# Designing a minibinder for a MaoC/PaaZ domain

The target is a bacterial MaoC/PaaZ C-terminal domain-containing protein. Its site combines an exposed β-strand edge with neighboring helices and loops. The 64-residue binder lays its first strand along that edge and its helix alongside.

Target sequence: MAELTVGPISRETLQEFASASGDPNPIHVDPAAARAAGMDDVIVHGMFSMAQLGRLLTKSFSQEAIRSFRVSFVAPVPVGAALTCRGRVVDDTKVVLTAALPDGTTVARGEALIDTQEGTRRNRVREG

Starting binder: MEYTVNLKLRYDGGKIILRLEDENTGKILKKKYDSKDDPLDELFVSVSPAIFSKKGFSIFEPIL

All structures and outcomes here are computed predictions, unverified by experiment. Each mutant is made from, and compared with, the working design, meaning the best so far. Mutations always refer to the binder.

## The strand edge and its surroundings

Does Y3V+L7I compromise recognition of the target? Yes, predicted recognition suffers. Both positions keep their backbone hydrogen bonds to target Phe73 and Phe69. Binder Ile7 also reaches target Met50, while binder Val5 loses target Met47. These small shifts do not clearly explain the loss.

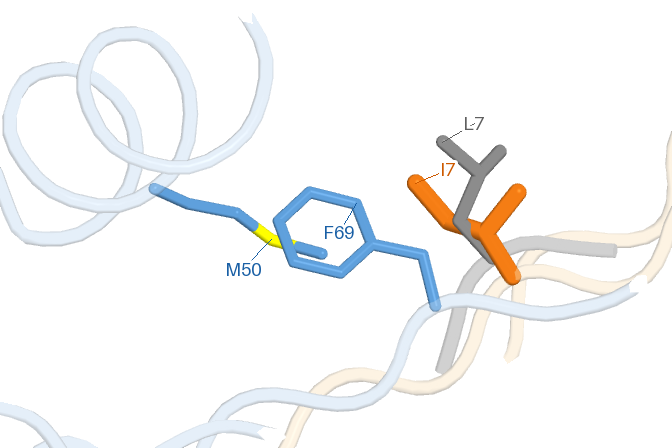
L7I beside target Met50 and Phe69, with the old side chain gray, the new one orange and target residues blue. In every panel, a dashed line is a polar contact in that particular model; the text follows the consensus of the predictions, so the two can differ.

Is binding gained or reduced with N6T+L7A? Reduced, in the model. Binder Thr6 rests on target Arg70 as asparagine did. Binder Ala7 still pairs with the backbone of target Phe69 but no longer packs against it, suggesting that strand pairing needs side-chain support.

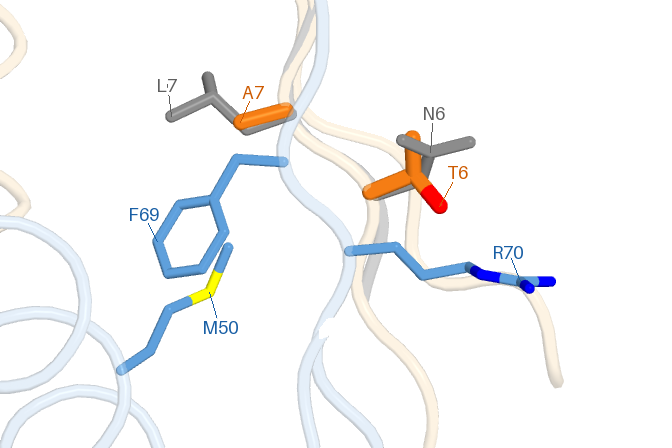
L7A and N6T with target Met50, Phe69 and Arg70.

Is L40F+V45I a gain or a loss for binding? A predicted loss. In the binder's helix, Phe40 reaches target Gly54, Ile66 and Phe69 but gives up leucine's packing and backbone hydrogen bond with target Gln63. Binder Ile45 loses valine's faint touch on target Arg55. Neither mutation can be blamed alone.

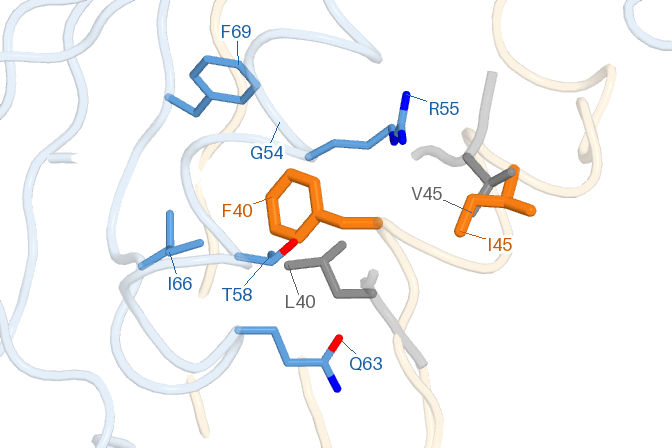
L40F and V45I with target Gly54, Arg55, Thr58, Gln63, Ile66 and Phe69.

Does M1S+L9I+L20K+F60M raise affinity? No, predicted affinity falls sharply, and the model cannot place the binder reliably. Binder Leu9 had packed on target Ile66, and binder Leu20 on target Met47, while Met1 and Phe60 only grazed the target. Putting a charged lysine against methionine is one plausible cost.

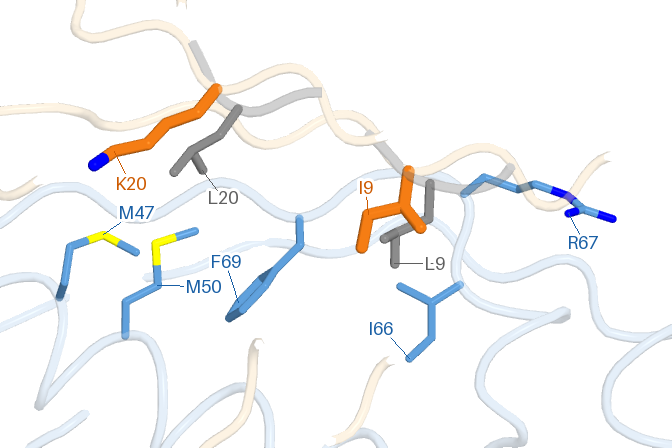
L9I and L20K with target Met47, Met50, Ile66, Arg67 and Phe69.

Does F57E+E61P weaken or strengthen the binder's grip? It strengthens the predicted grip, and this mutant becomes the working design. Binder Glu61 sat near target Asp23, a like charge, whereas Pro61 packs on target Met47 and Phe73. Binder position 57 goes from marginal contact to none that persists. Trading repulsion for nonpolar packing probably helps, though the mutations are not tested separately.

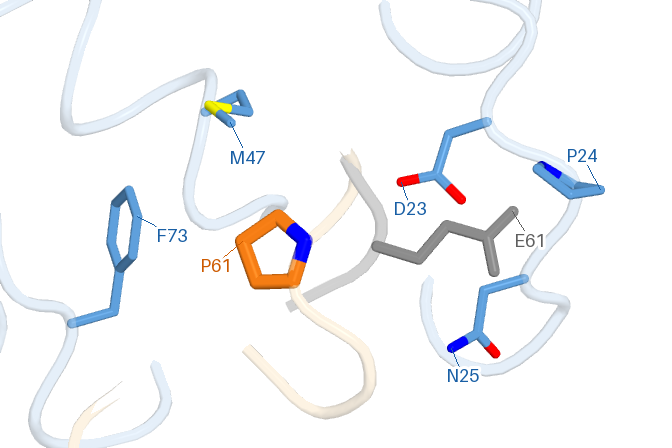
E61P with target Asp23, Pro24, Asn25, Met47 and Phe73.

## Where strand and helix meet the target

Does L7I+P49R compromise recognition? Yes, according to the model. Binder Arg49 replaces proline's packing on target Ala20 and Ser21 with hydrogen bonds to their backbone. Binder Ile7 packs on target Met50 instead of Phe69, and binder Val5 loses target Met47 and Phe73. The new bonds may not repay the looser strand packing.

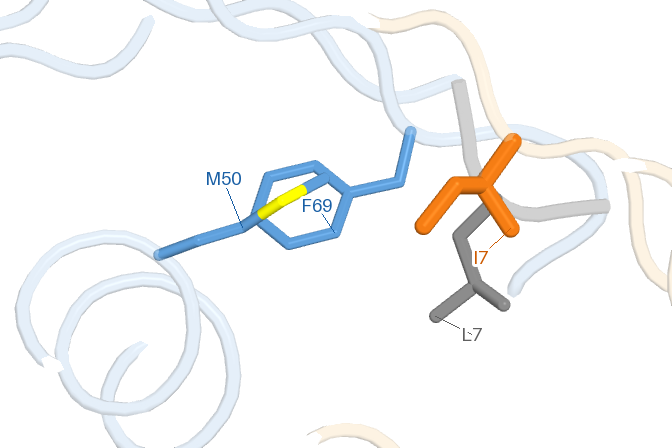
L7I with target Met50 and Phe69.

Is binding gained or reduced with Y11W+F52M? Predicted binding is reduced. Binder Trp11 adds target Gln63 to tyrosine's contact with Glu64. Binder Met52 keeps target Met47 but loses Ala51, and binder Glu23 no longer packs on target Arg70. The larger ring apparently does not offset these losses.

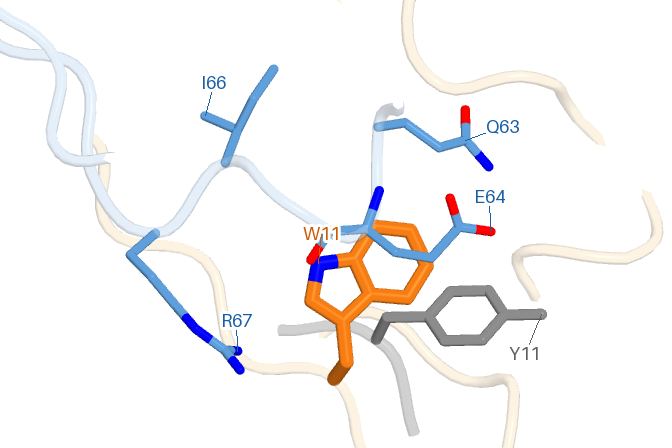
Y11W with target Gln63, Glu64, Ile66 and Arg67.

Would you call S35A+P49R a gain or a loss? A loss, as computed. Binder Ala35 drops serine's faint contact with target Gln63. Binder Arg49 hydrogen-bonds to the backbone of target Ser19, Ala20 and Ser21, but proline's packing disappears, and binder Phe44 leaves target Gly54. Extra hydrogen bonds do not guarantee a better design.

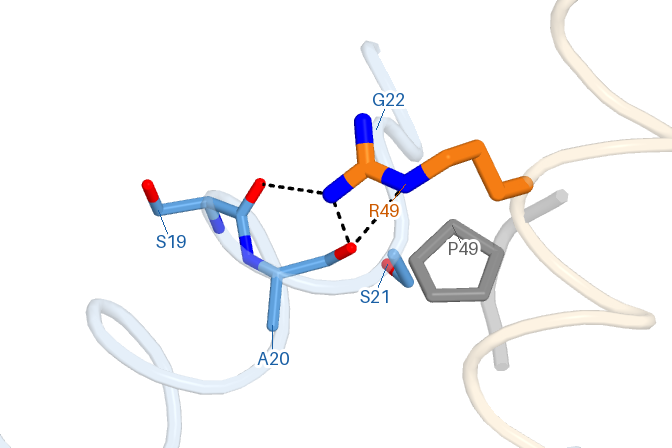
P49R with target Ser19, Ala20, Ser21 and Gly22, the old binder laid onto the new pose.

Does E2M+L7Y+L9V+F60M improve affinity? No, expected affinity drops steeply, with no dependable binding arrangement. Methionine cannot form binder Glu2's salt bridge to target Arg109. The other mutations replace binder side chains that packed on target Phe69, Ile66 and the Ser21–Pro24 stretch, so the cause could lie at any of these places.

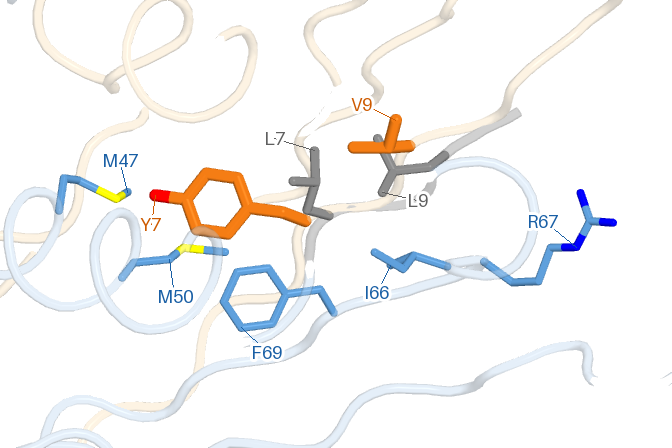
L7Y and L9V with target Met47, Met50, Ile66, Arg67 and Phe69, the mutant laid onto the earlier design's pose.

Does L9R+F44M weaken or strengthen the grip? It greatly weakens the modelled grip. Binder Arg9 keeps the backbone pairing with target Arg67 but loses leucine's packing on Ile66. Binder Phe44 covered target Gly54, Arg55, Thr58 and Phe69, whereas Met44 only brushes Ala51. Losing both hydrophobic contacts at once is the likely cost.

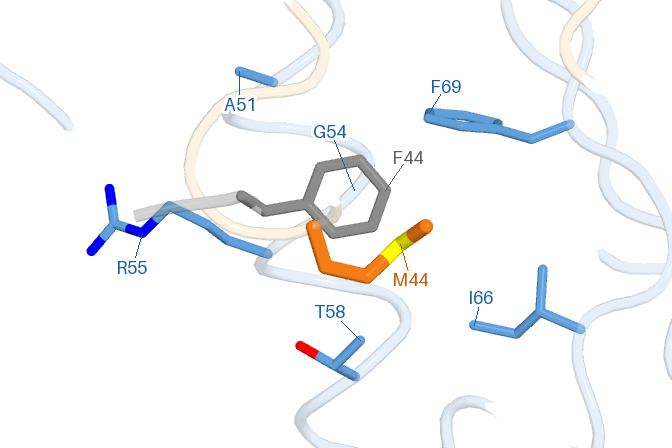
F44M with target Ala51, Gly54, Arg55, Thr58, Ile66 and Phe69.

## The binder's tail and helix face

Does K8E+I63P compromise recognition? No, predicted recognition is about the same, and the working design stays. Binder position 8 hardly meets target Arg67 and Ser68 with either charge. Binder Pro63 packs on target Ile27, but its neighbors lose hydrogen bonds to target Asn25 and Gly46, perhaps cancelling that gain.

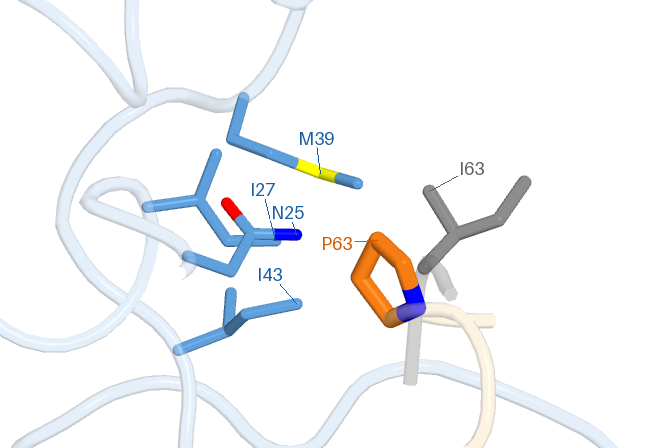
I63P with target Asn25, Ile27, Met39 and Ile43.

Is binding gained or reduced with L40F+F44L+P49R+P62D? Gained, in the prediction, and this mutant becomes the working design. The binder shifts on the target. Its Phe40 adds target Gly54, Ile66 and Phe69 while keeping Thr58 and the Gln63 contacts. Its Leu44 moves onto target Met50 and Ala51, retaining Phe69. Its Arg49 both packs on and hydrogen-bonds to target Ala20 and Ser21, while its Asp62 loses proline's backbone bond to target Asn25.

L40F and P49R each appeared in losing mutants, so context seems to matter. A smaller residue at binder position 44 may make room for the ring at 40, one helical turn away.

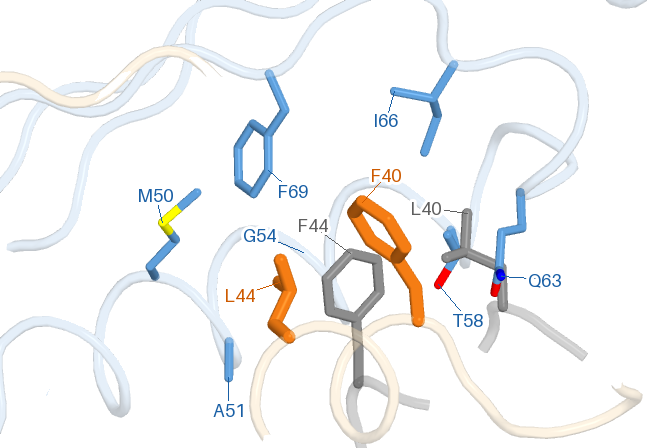
L40F and F44L with target Met50, Ala51, Gly54, Thr58, Gln63, Ile66 and Phe69.

Is E2Y+L64N a gain or a loss for binding? A large predicted loss. Binder Tyr2 still touches target Val74 but lacks the salt bridge to Arg109. Polar Asn64 loses leucine's packing on target Ile27 and its backbone bond to Gly46. Both ends of the binder thus appear less anchored.

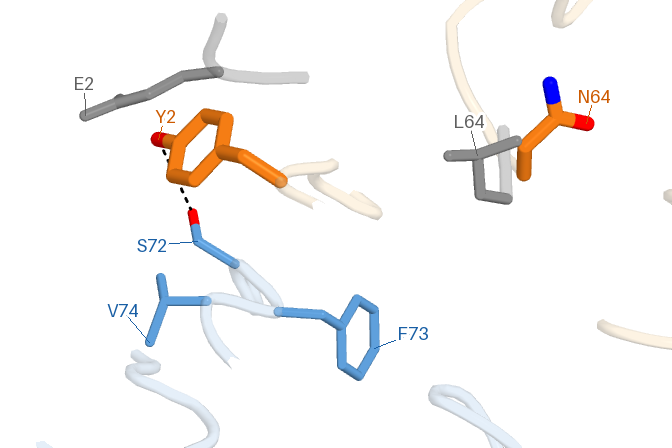
L64N and E2Y with target Ser72, Phe73 and Val74, the old binder laid onto the new pose.

Does T4I+L64M raise affinity? No, computed affinity declines. Binder Ile4 packs on target Arg70 and Ser72 but lacks threonine's hydroxyl for bonding to Ser72. Binder Met64 trades leucine's hold on target Ile27 and the Gly46 backbone for packing on Gly46 and Phe73 and a bond to His28. Either change could be responsible.

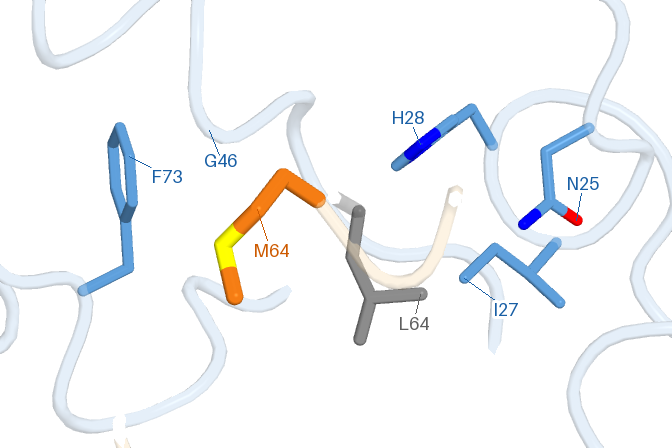
L64M with target Asn25, Ile27, His28, Gly46 and Phe73.

Does E2R+L44Y weaken or strengthen the grip? It is predicted to weaken it severely, leaving the binder's placement uncertain. Binder Arg2 puts a positive charge where glutamate paired with target Arg109. Binder Tyr44 may crowd the space that leucine filled against target Met50, Ala51 and Phe69.

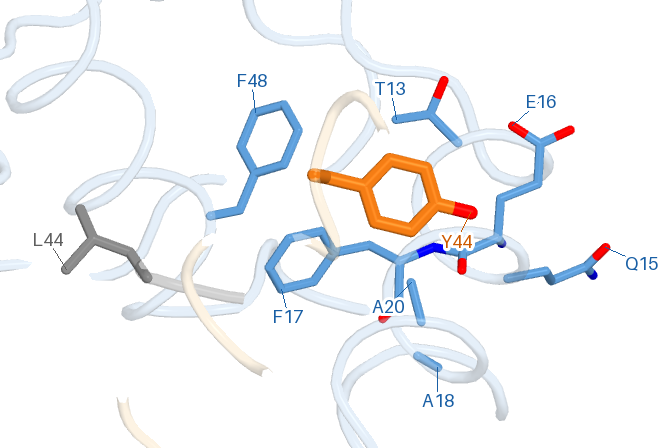
L44Y with target Thr13, Gln15, Glu16, Phe17, Ala18, Ala20 and Phe48, the mutant laid onto the earlier design's pose.

## Along the binder's helix and strand

Does F40Y+F52R compromise recognition? Yes, severely in the model. Binder Tyr40 keeps phenylalanine's contacts, though its hydroxyl may be costly to bury. Binder Arg52 gains a salt bridge to target Asp23 but loses the ring's packing on Gly22 and Pro24, and binder Ser48 lets go of target Ser21. The new charge pair apparently cannot compensate.

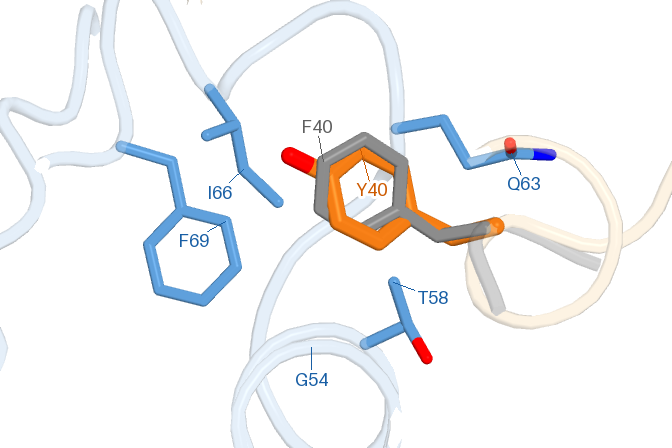
F40Y with target Gly54, Thr58, Gln63, Ile66 and Phe69.

Is binding gained or reduced with E2V+T4L+F40M+V45W? Much reduced, as predicted by the model. Binder Val2 forfeits the salt bridge to target Arg109, and Leu4 the hydrogen bond to target Ser72. Binder Met40 no longer reaches target Ile66 or Phe69, and Trp45 keeps target Phe17 but loses Ala20. The losses are too widespread to assign to one mutation.

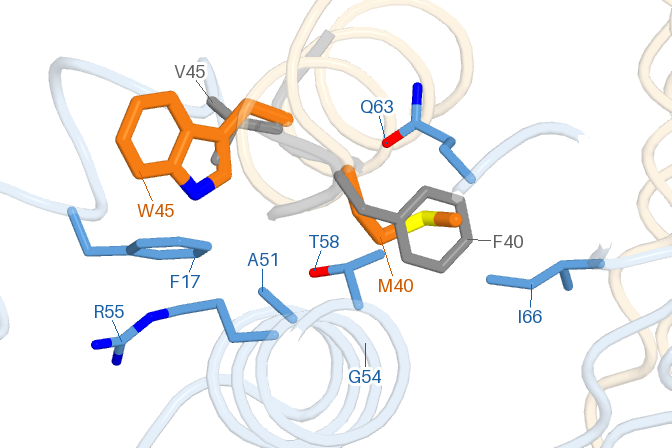
F40M and V45W with target Phe17, Ala51, Gly54, Arg55, Thr58, Gln63 and Ile66.

Is V5I+D38K a gain or a loss? A predicted gain, making this mutant the working design. Binder Ile5 keeps valine's packing on target Met50 and Phe73 and its pairing with Val71, perhaps filling the space better. Binder position 38, previously marginal, now hydrogen-bonds through its backbone to target Gln63. Lysine may also suit the nearby acidic target Glu64, although no salt bridge appears.

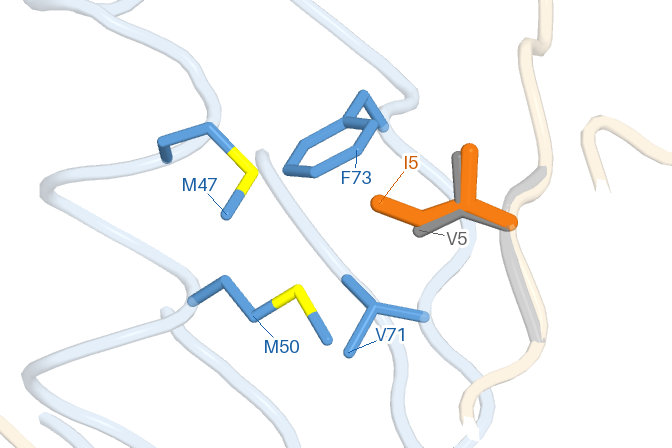
V5I with target Met47, Met50, Val71 and Phe73.

Does Y11W+F52M improve affinity in this new background? No, predicted affinity falls. Binder Trp11 gains a bond to the backbone of target Ile66 but loses tyrosine's bond to the Gln63 side chain. Binder Met52 keeps only target Asp23 from the Gly22–Pro24 stretch, and binder Ser48 again loses target Ser21. As with Arg52, this hints that the phenylalanine ring helps seat this region.

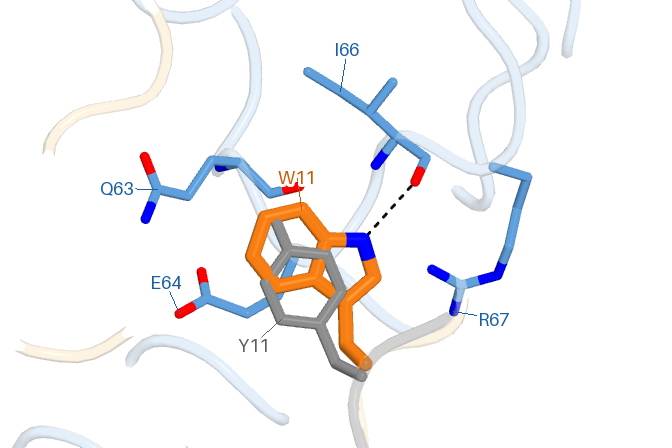
Y11W with target Gln63, Glu64, Ile66 and Arg67.

## What the target wants

The best design carries V5I+D38K+L40F+F44L+P49R+F57E+E61P+P62D. It is predicted to be far better than the start, with a confidently modelled interface.

Final binder: MEYTINLKLRYDGGKIILRLEDENTGKILKKKYDSKDKPFDELLVSVSRAIFSKKGESIFPDIL

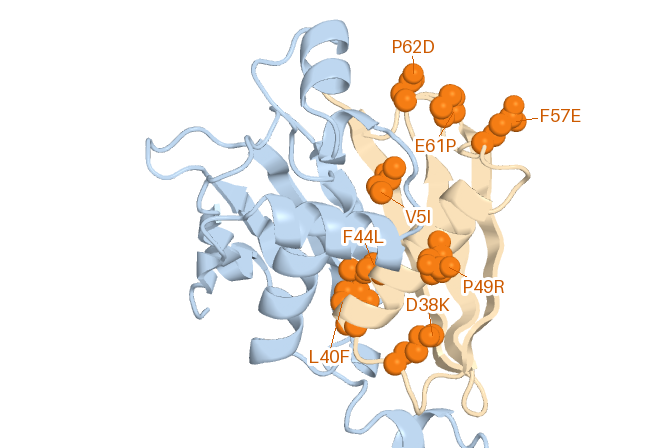
The final complex, with the target pale blue, the binder pale orange and side chains that differ from the start as orange spheres.

The predictions favor a binder strand paired with target Arg67, Phe69, Val71 and Phe73, backed by aliphatic side chains: isoleucine at binder position 5 and leucine at 7 and 9. They also favor polar partners along it, with binder Glu2 facing target Arg109, Thr4 facing Ser72, Tyr11 facing Gln63 and the loop residue Glu23 facing Arg70.

On the binder's helix, they favor Phe40 together with the smaller Leu44 around target Phe69. In that combination, binder Arg49 bonds to the target's Ser19–Ser21 backbone and binder Phe52 covers target Gly22–Pro24. Binder Leu64 supplies a nonpolar anchor on target Ile27.

Most of these preferences are inferred from mutations made together. With that caution, the predictions argue against removing the negative charge at binder position 2, placing an acid near target Asp23, putting polar groups on hydrophobic patches, or giving up close packing for an extra hydrogen bond or salt bridge.